Reshaping a minibinder against a VapC toxin

The starting design is a helical minibinder of 64 residues that lays its fourth helix across a largely hydrophobic patch on its target, a type II toxin-antitoxin system VapC family toxin from Novosphingobium. All structures here are computer models, and all effects on binding are predicted from them rather than measured.

Target sequence: MAILIDSSVWIDHFRSPIDAIAGQILAGDVRMHRFVIGELALGSLPDRARFLRFLHALPSIPPSDHEALLAFIGEAALDNKGVGFVDAHLLKACADHGLMLWTHDRRLAEQAERLGLLHTA

Starting design: MSEFLESMTIEELEQYIEDRVEEFGDLAKAAYREVLDEADSPEAKREGLQRVIIVLQLHELQRQ

Predicted complex (target, then binder):
Amino acid sequence: MAILIDSSVWIDHFRSPIDAIAGQILAGDVRMHRFVIGELALGSLPDRARFLRFLHALPSIPPSDHEALLAFIGEAALDNKGVGFVDAHLLKACADHGLMLWTHDRRLAEQAERLGLLHTA
Amino acid sequence: MSEFLESMTIEELEQYIEDRVEEFGDLAKAAYREVLDEADSPEAKREGLQRVIIVLQLHELQRQ
């Protein structure tokens, strides 16, 4: 089952390696999203060139159309749930592409679970 | 998949991994051997080699 890994999991991994990620990559199950790359790029990246090269090596999900995202926010009742704009894009990407979301953010995990999109490790 | 990995031939992917054999972790080395021994089509082999390379890149970031 393919999984979309969000910024919170990547950040935790780079601070304290998560062994499961390499196994998921070898199984062909990991997907990236260019907005996750954008969020990580706003942080402090040691060895920025290698970091960005790695992130871009992963299979990537294209961003959704803006109007389709706004419709999804309404249809999935994501307003006033404590999730951000990028979070909504990740949830929609999972719904559209048959992915499960891996996140360490509590509020995002609650919405992913409610929508049947939460990856449980 | 990055344009870099998608543009490489199977032979180029293998050479990339072989050039780095002394930097391999046990997981990556075992995965490489499994790809060589068990891939049942050129496409399966290509995809397996690409995944090994991605894991090697991940290991390089962790060794900073």

The binder's Ile54, Val55, Leu58 and Leu61 form a greasy stripe facing the target's Phe14, Ile25, Leu26, Phe51 and Phe54. At one end, binder Leu27, Ala31 and Arg51 gather around target Leu26. At the other, binder Gln62 hydrogen-bonds to target His13. Each candidate mutates the running best, which at first is this design.

For Leu58→Thr, the predicted outcome is a large loss of affinity. The leucine rests against the target's His13 and Phe54. Threonine still meets Phe54 and adds a hydrogen bond to His13, but that apparently cannot make up for a shorter, less hydrophobic side chain. Binder Ile54 and Gln57 each lose a contact too.

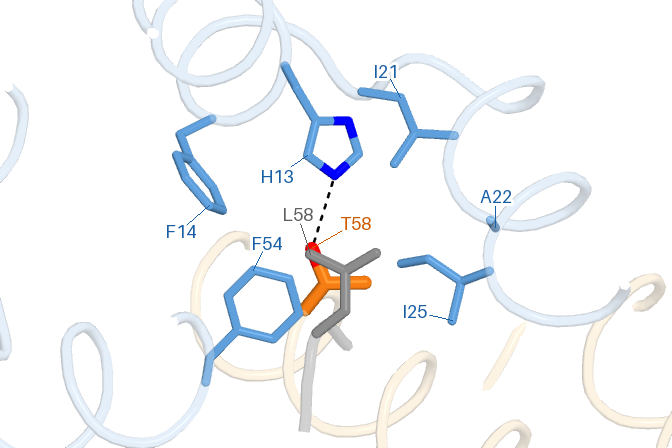
Leu58→Thr, with the old side chain in gray, the new one in orange and target residues, including His13 and Phe54, in blue. The close-ups each come from a single predicted structure, whose polar contacts are dashed; the text counts only contacts that most of the models share.

The Gln57→Met variant, modelled with the target, is seemingly a stronger binder. Glutamine touches only the target's Phe54, while methionine also reaches Arg53 and Ala57. A flexible nonpolar chain probably covers this surface better than an amide does. The candidate becomes the running best.

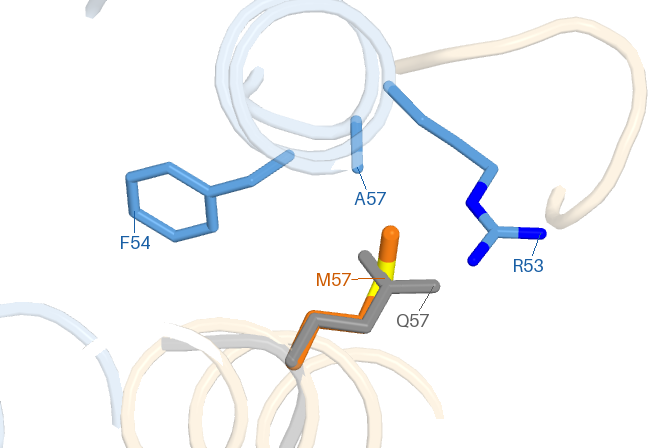
Gln57→Met beside the target's Arg53, Phe54 and Ala57.

Next the binder is modified through Arg51→Thr, and its predicted affinity falls sharply. Arginine stretches from the fourth helix along the target's Leu26, Ala27 and Gly28, where a helix runs into a loop. Threonine meets only Ile25 and Leu26, which suggests that reach matters here. Arginine stays.

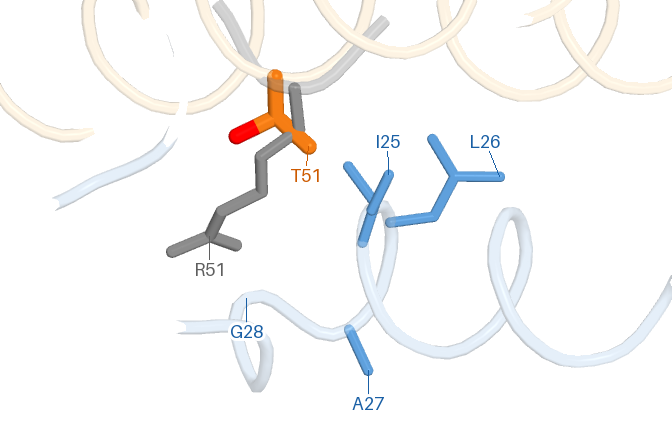
Arg51→Thr with target residues Ile25 through Gly28.

Introducing Ile54→Ala lowers the binder's predicted affinity. Isoleucine nestles among the target's Ile25, Phe54, Ala57 and Leu58. Alanine's lone methyl group only grazes this hydrophobic hollow, probably leaving it underfilled.

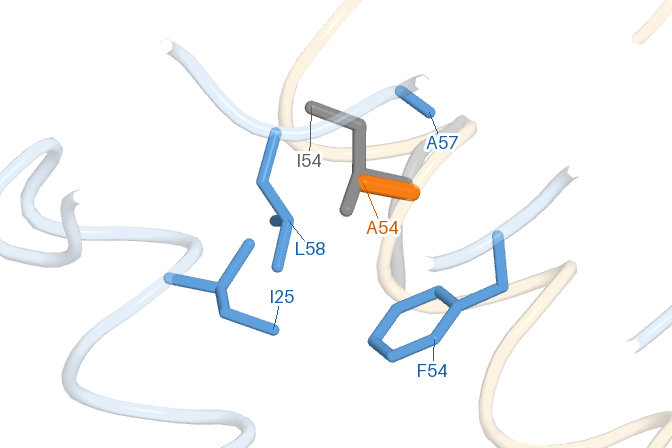
Ile54→Ala among the target's Ile25, Phe54, Ala57 and Leu58.

Leu5→Ser/Met57→Val is a large predicted loss for binding. In the first helix, serine gives up leucine's faint touch on target Ala57. Valine keeps target Phe54 but falls short of Arg53 and Ala57, and a backbone hydrogen bond between binder Ser2 and target His56 disappears. Losing methionine's reach is a plausible cause, though the two mutations cannot be separated.

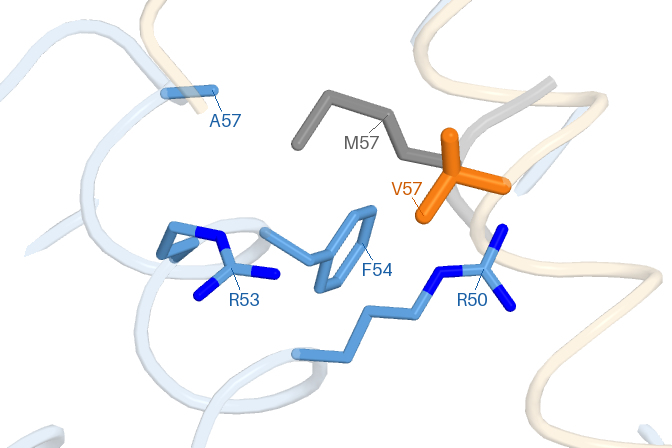
Met57→Val with the target's Arg50, Arg53, Phe54 and Ala57.

For Leu5→Phe/Ile54→Lys, the prediction is a loss of affinity. Phenylalanine sits more firmly on target Ala57, but lysine retains only target Ile25 of the isoleucine's partners. A charge probably suits that hollow poorly, although either mutation could contribute.

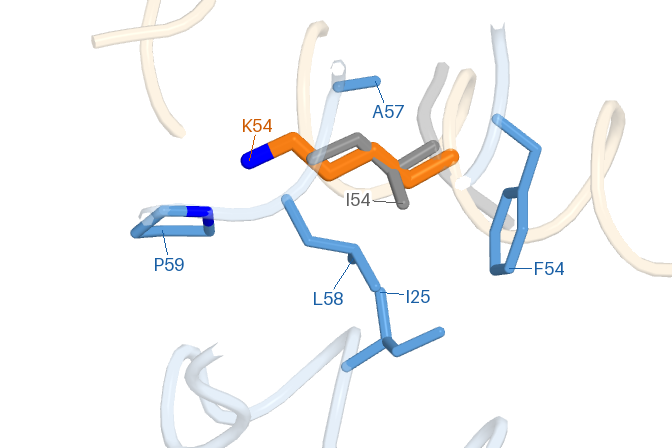
Ile54→Lys with target residues including Ile25, Phe54 and Leu58.

Modelled in the complex, the Leu58→Val variant looks like a much weaker binder. Valine touches the target's His13 and Phe54 as leucine does, but binder Ile54 and Met57 each shed a contact. Since valine is nonpolar and fares badly like threonine, their short, branched shape may be the trouble.

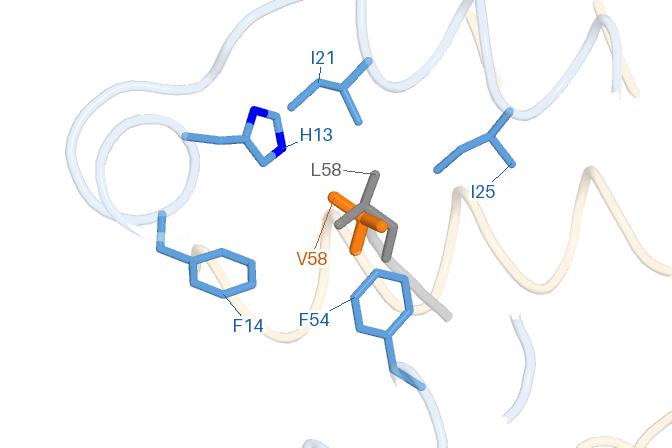
Leu58→Val near the target's His13, Phe14, Ile21, Ile25 and Phe54.

With Leu58→Met, the binder's predicted affinity rises. Methionine keeps the target's His13 and Phe54 and extends to Phe14, Ile21, Ala22 and Ile25, apparently filling a pocket that leucine only partly occupies. Binder Leu61 and Gln62 also pick up target Phe14. Met58 joins Met57 in the running best.

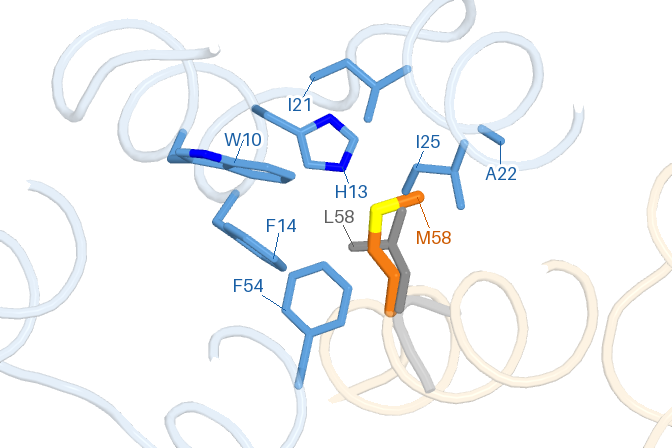
Leu58→Met among the target's Trp10, His13, Phe14, Ile21, Ala22, Ile25 and Phe54.

Introducing Leu27→Pro/Val52→Lys greatly lowers predicted affinity. In the third helix, proline loses leucine's hold on target Leu26, while lysine brushes that residue as lightly as valine does. Proline lacks the backbone NH used in helical hydrogen bonds and may disturb the fold, but its effect is not isolated here.

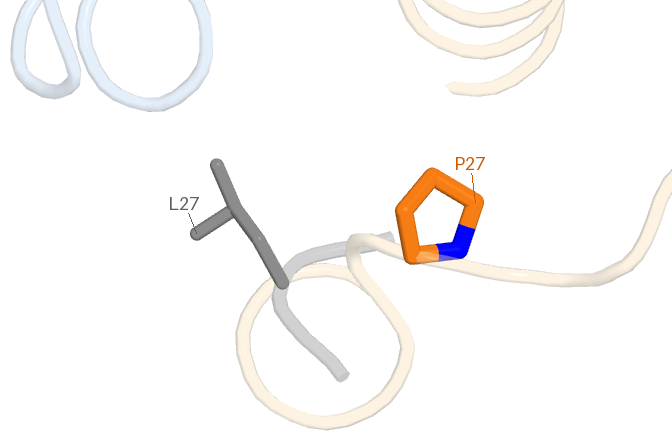
Leu27→Pro, with the old binder superimposed on the new pose.

Val55→Tyr is a predicted loss for binding. Valine fits against the target's Ala22, Ile25 and Leu26, and tyrosine lets go of Ile25. The ring may be too bulky for a spot where the helices lie close together.

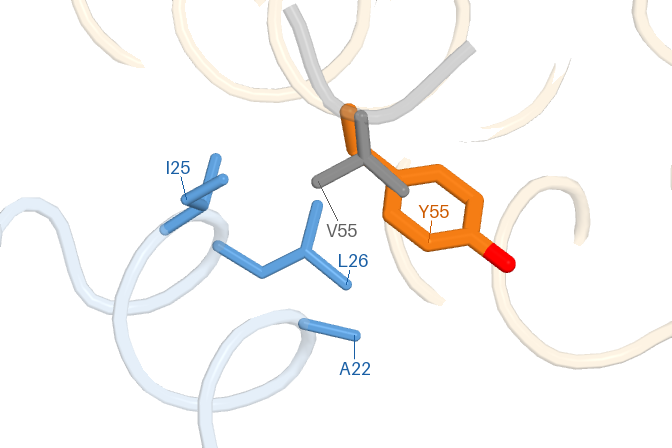
Val55→Tyr facing the target's Ala22, Ile25 and Leu26.

For Met58→Ser, the predicted outcome is a large drop in affinity. Serine hydrogen-bonds to the target's His13 and still touches Phe54, but abandons Phe14, Ile21, Ala22 and Ile25. As with threonine, a polar contact seems a poor trade for a filled pocket.

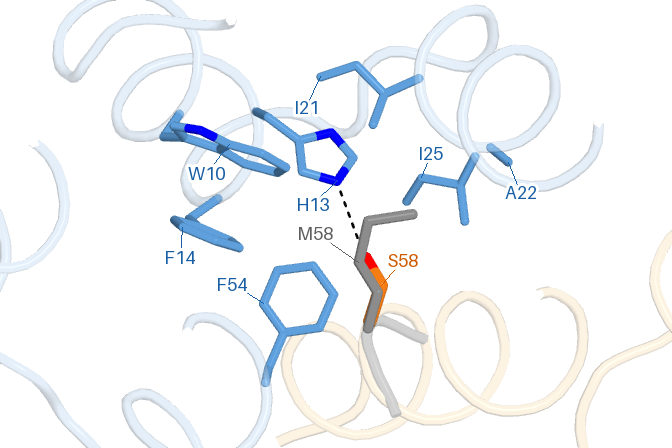
Met58→Ser with target residues including His13, Phe14, Ile25 and Phe54.

The Leu27→Gln/Gln62→Glu variant appears in the model to bind more strongly. Glutamine preserves the contact with target Leu26. Glutamate, near the end of the fourth helix, keeps the hydrogen bond to target His13 and the contact with Phe14, and adds Pro17. Binder Phe4 also settles against target Arg53. A carboxylate may be a better partner for the histidine, but neither mutation can take the credit alone. Both enter the running best.

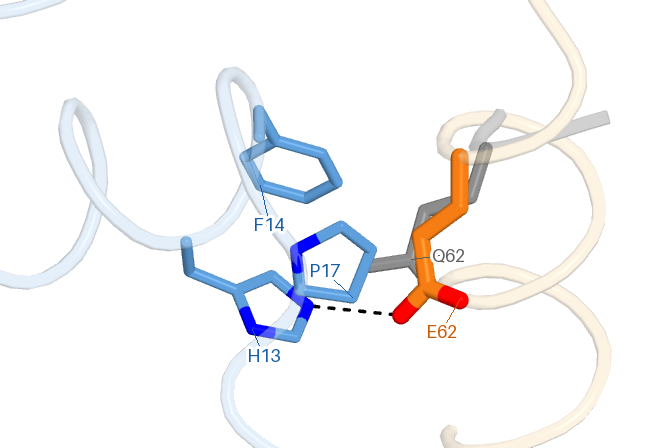
Gln62→Glu beside the target's His13, Phe14 and Pro17.

The binder is then changed through Gly48→Leu, and its computed affinity falls. Neither residue makes lasting contact with the target from this fourth-helix position, so direct contacts do not explain the result. The effect may be indirect, since binder Ser2, Phe4 and Gln27 each lose an interaction, even as Arg51 gains a hydrogen bond.

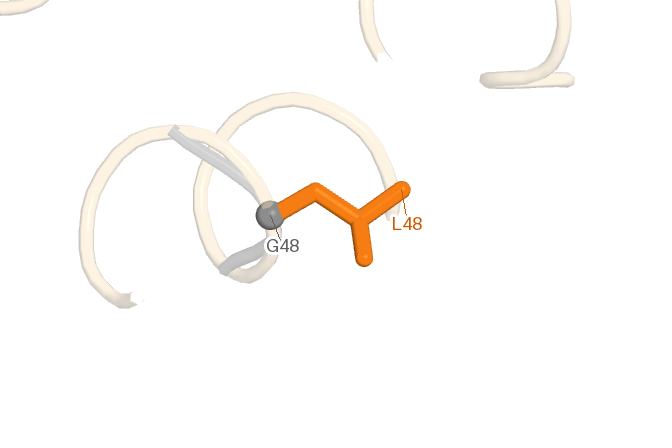
A close view of Gly48→Leu in the binder.

Introducing Leu5→Met leaves predicted affinity about the same. Both side chains only skim target Ala57, and the backbone hydrogen bond between binder Ser2 and target His56 is lost at no clear cost. The running best keeps leucine.

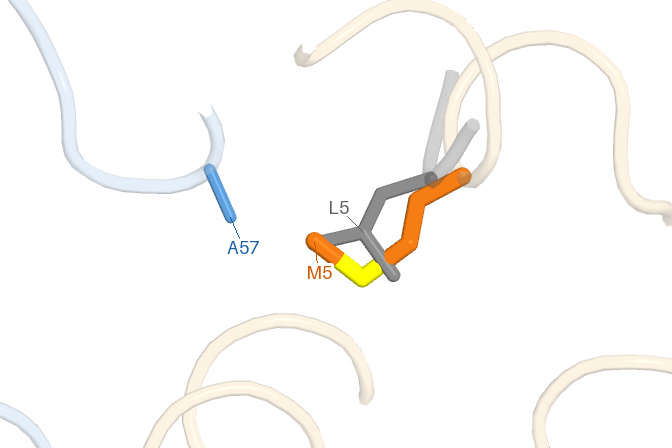
Leu5→Met near the target's Ala57.

Ser2→Pro/Tyr16→Arg is a computed loss for binding. In the binder's opening loop, proline leans on the target's His56 and Ala57 but lacks serine's backbone hydrogen bond to His56. Position 16, in the second helix, has no lasting target contact either way. The missing bond is an uncertain explanation, since Leu5→Met loses it harmlessly, and replacing the tyrosine could affect the binder's own fold.

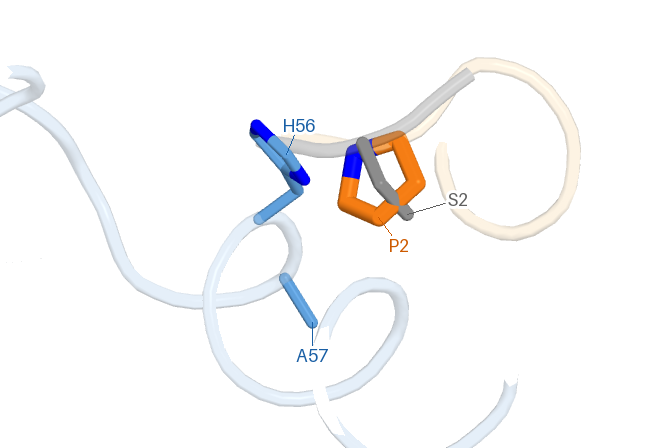
Ser2→Pro beside the target's His56 and Ala57.

For Glu60→Asp, the prediction is essentially no change in affinity. Glutamate, on the fourth helix, lies against target Arg50 and forms a salt bridge with it. The shorter aspartate keeps just the salt bridge, which suggests that the extra packing adds little. Glutamate remains.

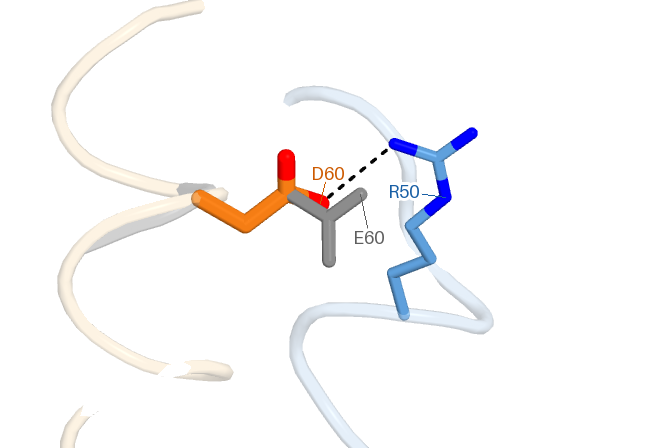
Glu60→Asp with the target's Arg50.

The Arg51→Asp variant, modelled with the target, is seemingly a weaker binder. Aspartate trades the target's Leu26 and Gly28 for Ile25, and binder Phe4 loses target Arg53. Like threonine, it seems too short to span this stretch, and the mutation is dropped.

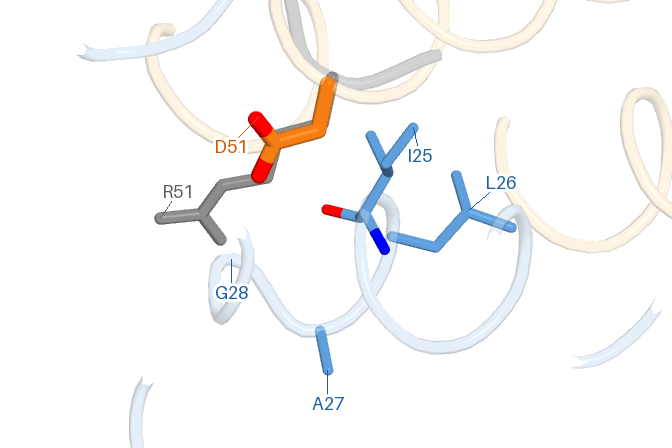
Arg51→Asp with the target's Ile25, Leu26, Ala27 and Gly28.

The best design overall carries Leu27→Gln/Gln57→Met/Leu58→Met/Gln62→Glu. It is predicted to bind far better than the starting design, and its interface is modelled with confidence.

Final design: MSEFLESMTIEELEQYIEDRVEEFGDQAKAAYREVLDEADSPEAKREGLQRVIIVLMMHELERQ

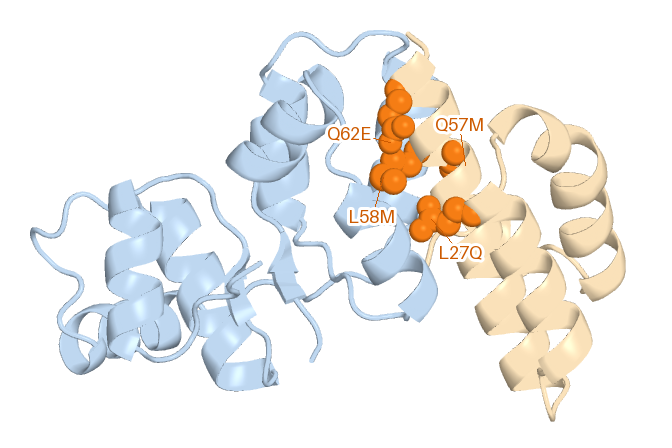
The final complex, with the target in pale blue, the binder in pale orange and side chains that differ from the start as orange spheres.

Against this target, the predictions favor a helix that fills the hydrophobic surface around the target's Ile25 and Phe54. On the binder, that means long, flexible nonpolar side chains at 57 and 58, with methionine the best of those tried, a substantial aliphatic residue at 54 and a compact one at 55. Binder Leu61 completes the stripe, though it is never varied.

Around that core, the favored design has a long arginine at 51 reaching target Leu26 and Gly28, a residue at 27 that stays on target Leu26, a hydrogen-bond partner at 62 for target His13, and an acid at 60 for target Arg50, where either length serves. The predictions argue against short side chains at binder positions 51, 54 and 58, even when they add a hydrogen bond, and against tyrosine at 55 or leucine at 48. Proline at 2 or 27, lysine at 54 and valine at 57 also look unfavorable, though each is seen only alongside another mutation.